Client: The target is a DUF6924 domain-containing protein from Thermothielavioides terrestris, possibly just one domain of it.

Target sequence: MTTIFAVCRTAEVPAEVIDNILTASYEYSEHLSAGIGQLLAVLPGPGDGNDGSNMDTVEANVTAAGTAAGLPPSPFIGMSAEQVAERLGEPKNRFFAVLDARTAEDSTVLLAAMETDDDVELTGRLQTVRAAPKWVQATLVALDIATMGFEEVIDMAEDEPSGVYGASGHPGRGEVESTNDEEDVLPSDTPVPPLVFGEVAEEDS

My starting minibinder, 69 residues long: SRRERRRKLFEKSEKNFLRLLKYFLENPEEFSEEEKKKIKFIVKFFLIKEESFLEFIEEEERRERRRRR

Backbone model:
């Protein structure tokens, strides 16, 4: 069960910026779980000069980091996130990302969620929140499997001085992140939260 | 209140996480190696989110005590 997430450019964004975003997002996801894979498709895909026909086959168009220079022109230039959602149109694209003019300036990514009601029907409303590049794939995955709610992401972004979800990375910024550069620190070496992970493992028996 | 809203949001996604984790622990052989990588990812991501939630709660409690003094 592997969802590929659409990434739509609504402004011209330099290839280097796109590649840095993909690198940050994929590397962090790999840090969380080795071999998790690349799950972002910048539409339309590299080497595809079609008029957007590959939007129906997002899965075939995962964008590797370092390949942004080969992307064809975006059909989404000048669109709002709501217009992008309308063009994507399908419930399978419920969670997606937008690279806009701000992305070109500060590398932040606009995450978007098509709102649903209690019957999982699209209401026609769109929610958005700006996110730091490292958190893009990880958050989209968590949203898709419902271990994260989009209003949760919005609330967490409101805790950031910049209003950008994940901008600080951690309380304590930088120095705390260097402490967390060690892989697998949280489940085995963290004295405060190991009971949650260890308790779950013990329930296996 | 904002603390109550945040708690309700966290608890809703936590129920989904725990349901998934319980199913995996009870049925590990139904999961491929690729799916196990996704479970590991989900667990690690959720632990980070839980840490952020607990820090939010602690900060809101400090803010509330300052307002009551």
């Amino acid at each position: 069960m592997t969802t590929i997430f659409a990434v739509c450019r609504t402004a011209e964004v330099p290839a280097e910026v796109i590649d840095n975003i993909l690198t940050a997002s994929y590397e962090y996801s790999e840090h969380l779980s080795a071999g998790i894979g690349q799950l972002l498709a910048v539409l339309p895909g590299p080497g595809d000069g079609n008029d957007g026909s590959n939007m129906d086959t997002v899965e075939a168009n995962v964008t590797a980091a370092g390949t942004a220079a080969g992307l064809p022109p975006s059909p989404f230039i000048g669109m709002s996130a709501e217009q992008v959602a309308e063009r994507l149109g399908e419930p399978k694209n419920r969670f997606f990302a937008v690279l806009d003019a701000r992305t070109a300036e500060d590398s932040t990514v606009l995450l978007a969620a098509m709102e649903t009601d209690d019957d999982v029907e699209l209401t026609g409303r769109l929610q958005t929140v700006r996110a730091a590049p490292k958190w893009v794939q990880a958050t989209l995955v968590a949203l898709d499997i419902a271990t994260m709610g989009f209003e949760e992401v919005i609330d967490m972004a409101e805790d950031e001085p910049s209003g950008v979800y994940g901008a600080s990375g951690h309380p304590g910024r930088g120095e705390v992140e260097s402490t967390n550069d060690e892989e697998d620190v949280l489940p085995s070496d963290t004295p405060v939260p190991p009971l949650v992970f260890g308790e779950v493992a013990e329930e296996d028996s | 209140s904002r603390r109550e809203r945040r708690r309700k949001l966290f608890e809703k996604s936590e129920k989904n996480f725990l349901r998934l984790l319980k199913y995996f622990l009870e049925n590990p052989e139904e999961f491929s190696e690729e799916e196990k990588k996704k479970i590991k990812f989900i667990v690690k991501f959720f632990l980070i989110k839980e840490e952020s939630f607990l820090e939010f709660i602690e900060e809101e409690e400090r803010r509330e005590r300052r307002r009551r003094r």

What is the site like?

Consultant: It combines a largely hydrophobic patch, including the target's L32, W135, A138, V141 and M148, with an acidic stretch containing E152, D155, E158 and D159. The binder's second helix covers the patch, and its first runs along the acidic stretch. All structures and binding effects here are model predictions, and experiments might disagree.

Client: The first step mutates the binder with L21V and L25K. What happens?

Consultant: Predicted binding is much weaker, with no reliable pose. Neither first-helix leucine touches the target consistently, so lost contacts don't explain it. They may support the binder's fold, but this pair cannot separate their effects.

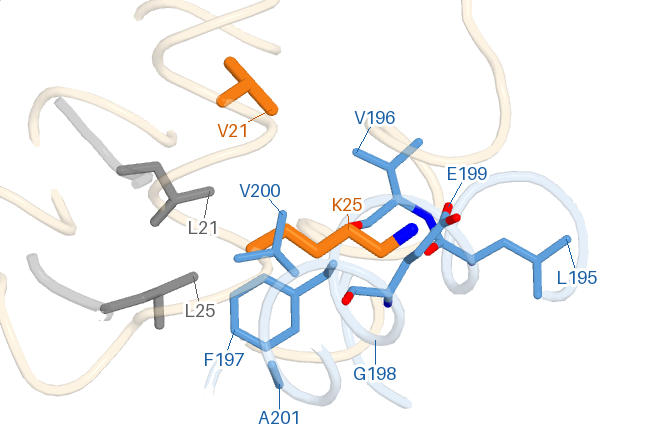
L21V and L25K overlaid on the earlier pose near target L195 to A201, with old side chains gray, new ones orange and target residues blue. Only one of the repeated predictions is pictured each time, with dashes for its possible hydrogen bonds; the text counts only contacts that most of the models share.

Client: What about F41T?

Consultant: The predicted effect is strongly negative. In the second helix, F41 nestles against the target's S29, L32, I36, A138 and V141. Small, polar threonine probably cannot fill that space, and no convincing complex emerges.

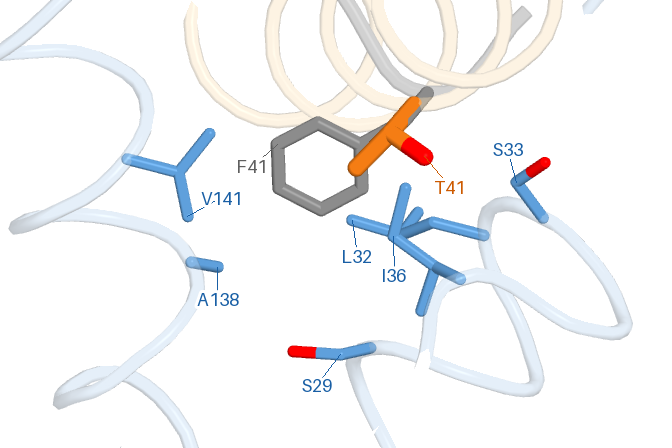
F41T overlaid on the earlier pose, among target L32, I36, A138 and V141.

Client: And K49M?

Consultant: Predicted binding is about the same, so the working design keeps lysine. K49 forms a salt bridge with target E152 and a hydrogen bond to the target's T147 backbone. Methionine gives up both, lying against the target's W135, M148 and M156 in a shifted pose, while the binder's S13 and N16 lose packing. New hydrophobic contact may offset those losses.

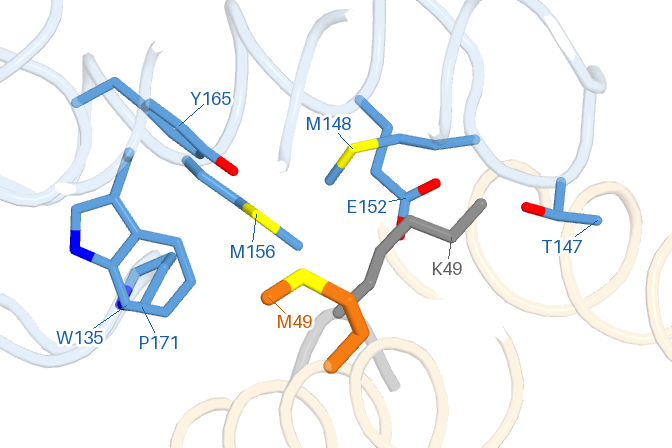
K49M with target W135, T147, M148, E152 and M156.

Client: How do K44G and F45M do together?

Consultant: This variant ranks far worse and has no dependable pose. K44 rests on target L32, while F45 sits centrally among the target's L32, W135, A138, T139, A142 and M148. Losing the ring could be costly, but so could placing flexible glycine in a helix.

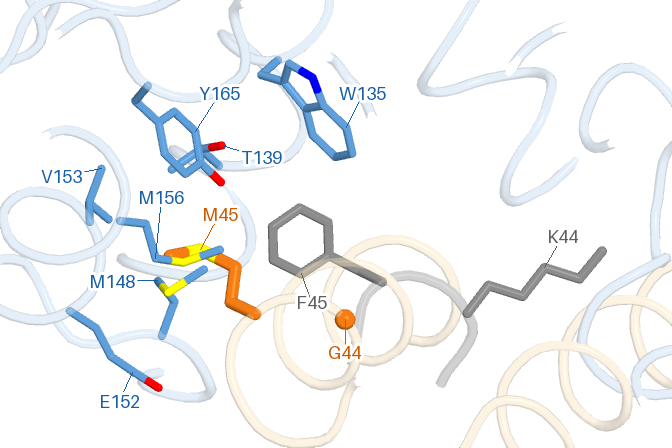
K44G and F45M overlaid on the earlier pose, near target W135, T139 and M148.

Client: And K44M with F45S?

Consultant: It is expected to be a much weaker binder, again without a trustworthy pose. Methionine suits helices and could still reach target L32, whereas serine would leave the hydrophobic patch poorly covered. Both pairs point toward F45, though neither isolates it.

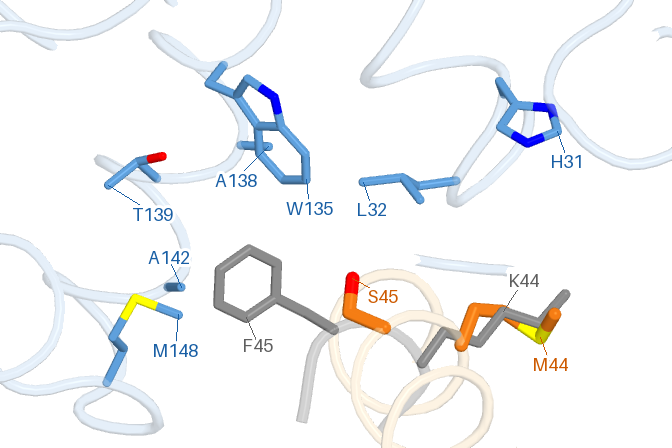
K44M and F45S beside target L32, W135, A138 and M148.

Client: What does R6H do?

Consultant: It is predicted to impair binding severely, leaving the pose uncertain. In the first helix, R6 lies along the target's D155 and M156 and pairs its charge with D159. Histidine is shorter and mostly neutral, so it probably cannot replace that salt bridge.

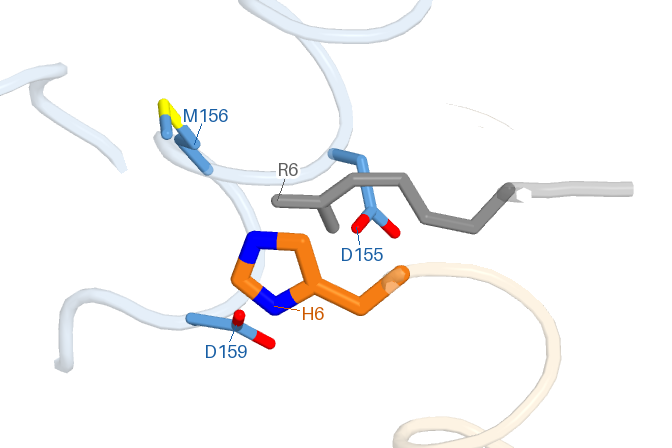
R6H with target D155, M156 and D159.

Client: How about F41G?

Consultant: Predicted binding is far weaker, and the binder finds no settled placement. Glycine removes the ring that meets the target's L32, I36 and V141. Together with the threonine result, this suggests the position needs hydrophobic bulk.

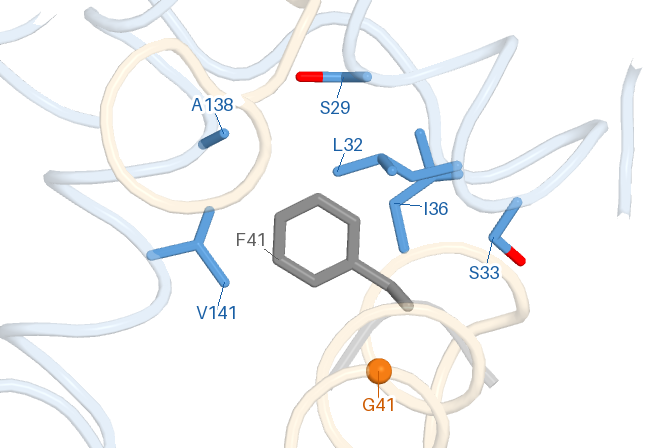
F41G overlaid on the earlier pose, facing target L32, I36 and V141.

Client: What comes of I48V?

Consultant: The predicted effect is positive, and V48 enters the working design. Isoleucine touches the target's W135 and L186; valine meets target P171 instead. The pose shifts, and the binder's F41 gains contact with target S33. The smaller side chain may let the second helix settle more closely.

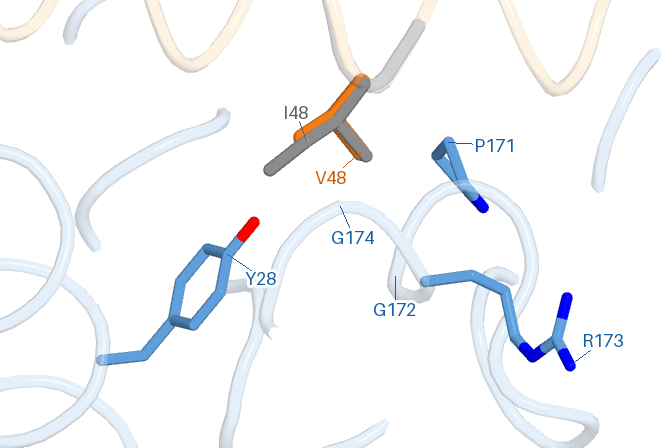
I48V in the new pose, near target Y28, P171 and G172.

Client: On that background, what about K38I with L47K?

Consultant: The pair ranks much worse, with no credible pose. K38 hydrogen-bonds to the backbone of target M1 and leans on target I36, while L47 only grazes target L186. Isoleucine's side chain cannot make that hydrogen bond, a possible cause, though either mutation could contribute.

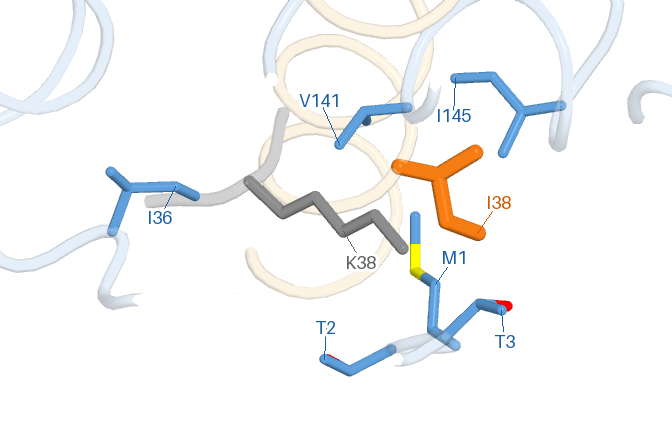
K38I overlaid on the earlier pose, near target M1, T2 and I36.

Client: And L47K with K49Q?

Consultant: Predicted binding is stronger, and both join the working design. K47 makes no lasting target contact. Q49 keeps the target's T147 backbone hydrogen bond and M148 contact, but loses E152 and M156. As the pose shifts, the binder's S13 gains a hydrogen bond to the target's G149 backbone, L20 reaches target I145, and I42 reaches target V141, while S13 and N16 shed some packing.

That reseating may explain the gain, but neither mutation earns sole credit. Since K47 is tolerated here, K38I looks the likelier problem in the previous step.

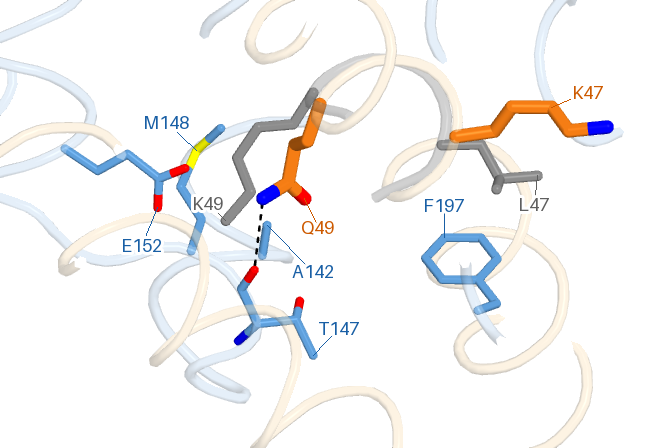
L47K and K49Q in the new pose, with target T147, M148, E152 and F197.

Client: What does L21V do alone?

Consultant: The predicted effect is neutral, so it is not adopted. The pose moves, but neither side chain engages the target steadily. This casts suspicion on L25K in the first step, although the background has changed.

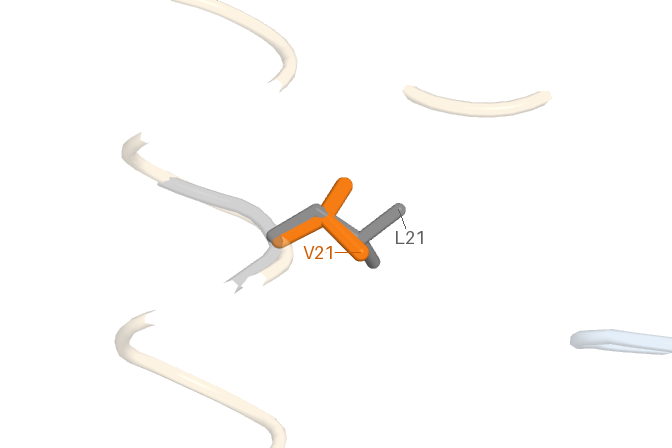
L21V in the new pose, with no target residue close enough to draw.

Client: How does K38L fare?

Consultant: It is expected to be a far weaker binder, lacking a reliable pose. K38 now only brushes the target's M1, T2, T3 and I36, so its contacts explain little. Both hydrophobic replacements appear in poorly ranked variants, suggesting this edge prefers a flexible, charged side chain.

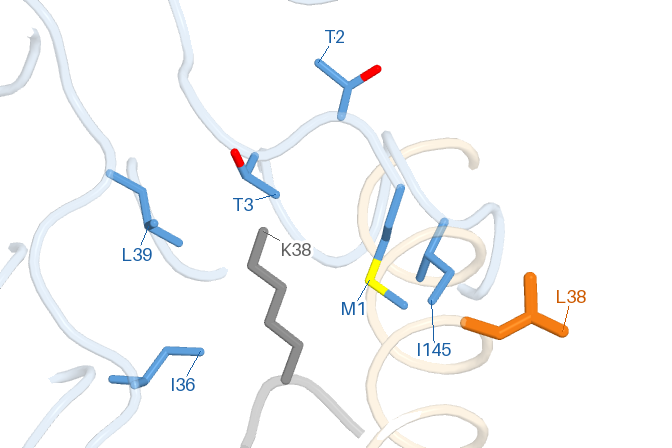
K38L overlaid on the earlier pose, beside target M1, T2, T3 and I36.

Client: And L18D?

Consultant: It ranks about level, and leucine stays. Despite a shift in pose, neither residue at this first-helix position holds a target contact, which may be why a charge is tolerated.

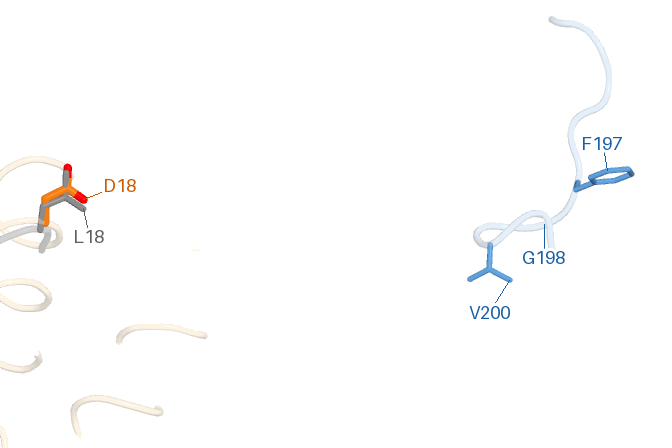
L18D near target F197, G198 and V200.

Client: What about R5Y?

Consultant: The predicted effect is strongly negative. R5 forms a salt bridge with target D155, whereas tyrosine merely rests against it. The pose shifts, and the binder's R6 loses its hydrogen bond to the D155 backbone. This acidic spot seems to need positive charge more than bulk.

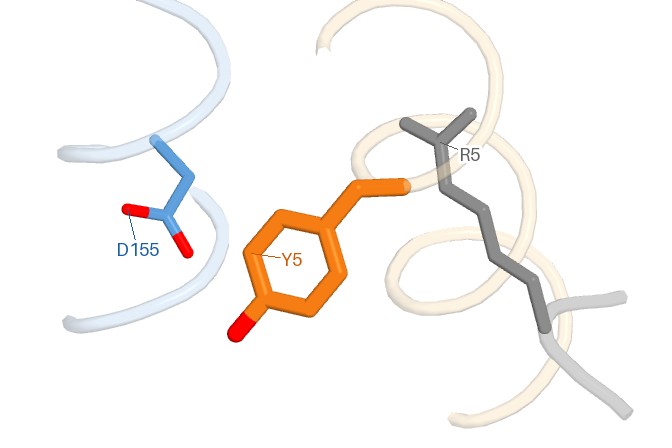
R5Y in the new pose, beside target D155.

Client: What happens with E51S?

Consultant: Predicted binding is much weaker, with no well-defined pose. E51 scarcely reaches target G172, so contacts don't account for this. Serine might destabilize the second helix or remove a useful charge within the binder.

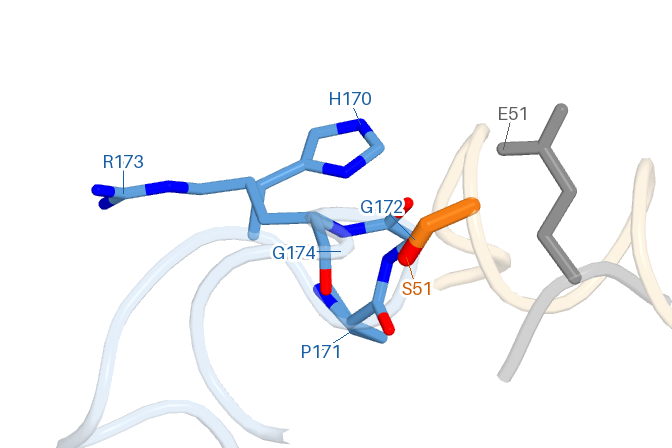
E51S overlaid on the earlier pose, near target H170 to G174.

Client: And K15F?

Consultant: It is predicted to impair binding greatly, and the pose becomes unreliable. K15 has no persistent target contact, so the cause is unclear. Its charge might complement the acidic stretch from a distance.

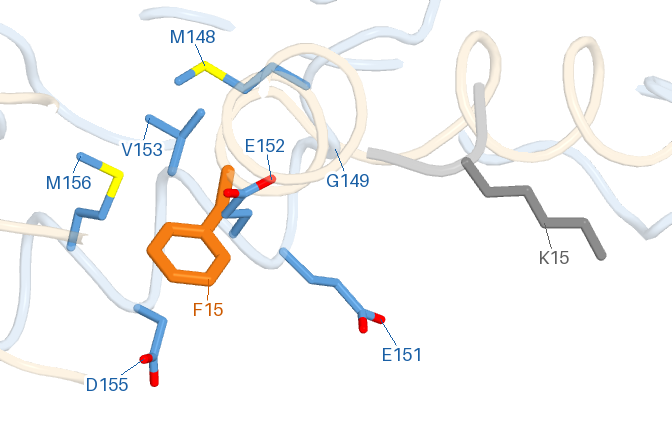
K15F overlaid on the earlier pose, near target E151, E152 and D155.

Client: What does S52A do?

Consultant: Predicted binding is essentially unchanged, so serine stays. S52 sits against target P171; alanine just skims the target's M156 and H170. In the shifted pose, the binder's E35 gains a hydrogen bond to the target's M1 backbone. Either small residue seems to fit.

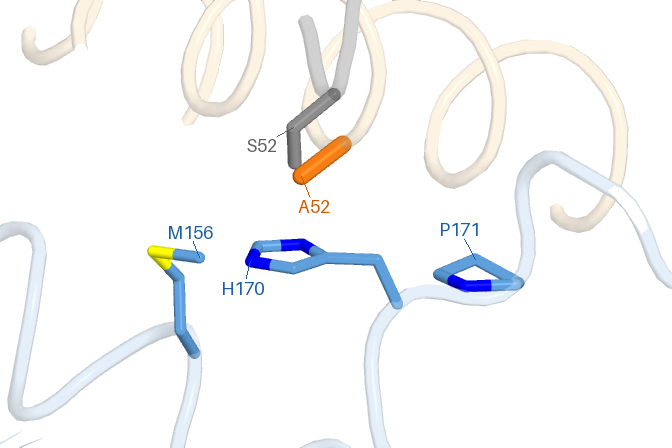
S52A with target M156, H170 and P171.

Client: Which design is best overall?

Consultant: The working design with I48V, L47K and K49Q. It ranks better than the start, and its interface is predicted with confidence.

Its sequence: SRRERRRKLFEKSEKNFLRLLKYFLENPEEFSEEEKKKIKFIVKFFKVQEESFLEFIEEEERRERRRRR

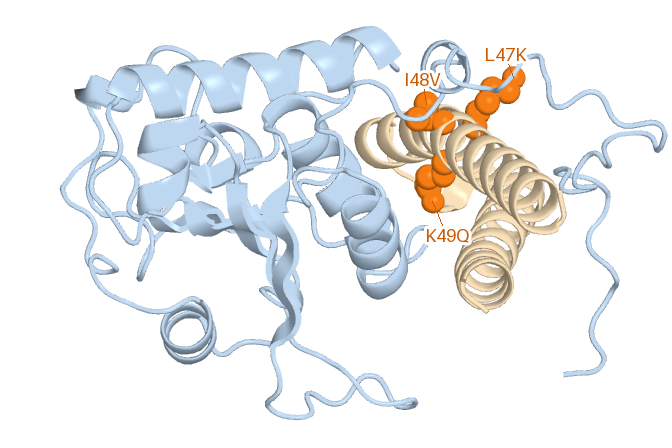
The final complex, target pale blue and binder pale orange, with I48V, L47K and K49Q as orange spheres.

Client: So what does this target want from a binder?

Consultant: The predictions favor large hydrophobic rings at binder positions 41 and 45, filling the patch around the target's L32, W135 and A138; the evidence is most direct for F41. Beside them, they favor compact valine at 48, which ends up against target W135. Glutamine at 49, bonded to the target's T147 backbone, does well alongside K47, and the salt bridge to target E152 appears dispensable.

On the first helix, they favor arginines at 5 and 6, facing the target's D155 and D159. The binder's S13 and N16 add hydrogen bonds, and F17, L20 and I42 cover the target's I145 and T147 region, though none of these is mutated here.

The predictions argue against shrinking F41, removing those arginines' charge, or making position 38 hydrophobic. Positions 18, 21 and 52 tolerate the substitutions tried, but K15, E51 and probably L25 are worth keeping: little target contact does not make a residue free to change.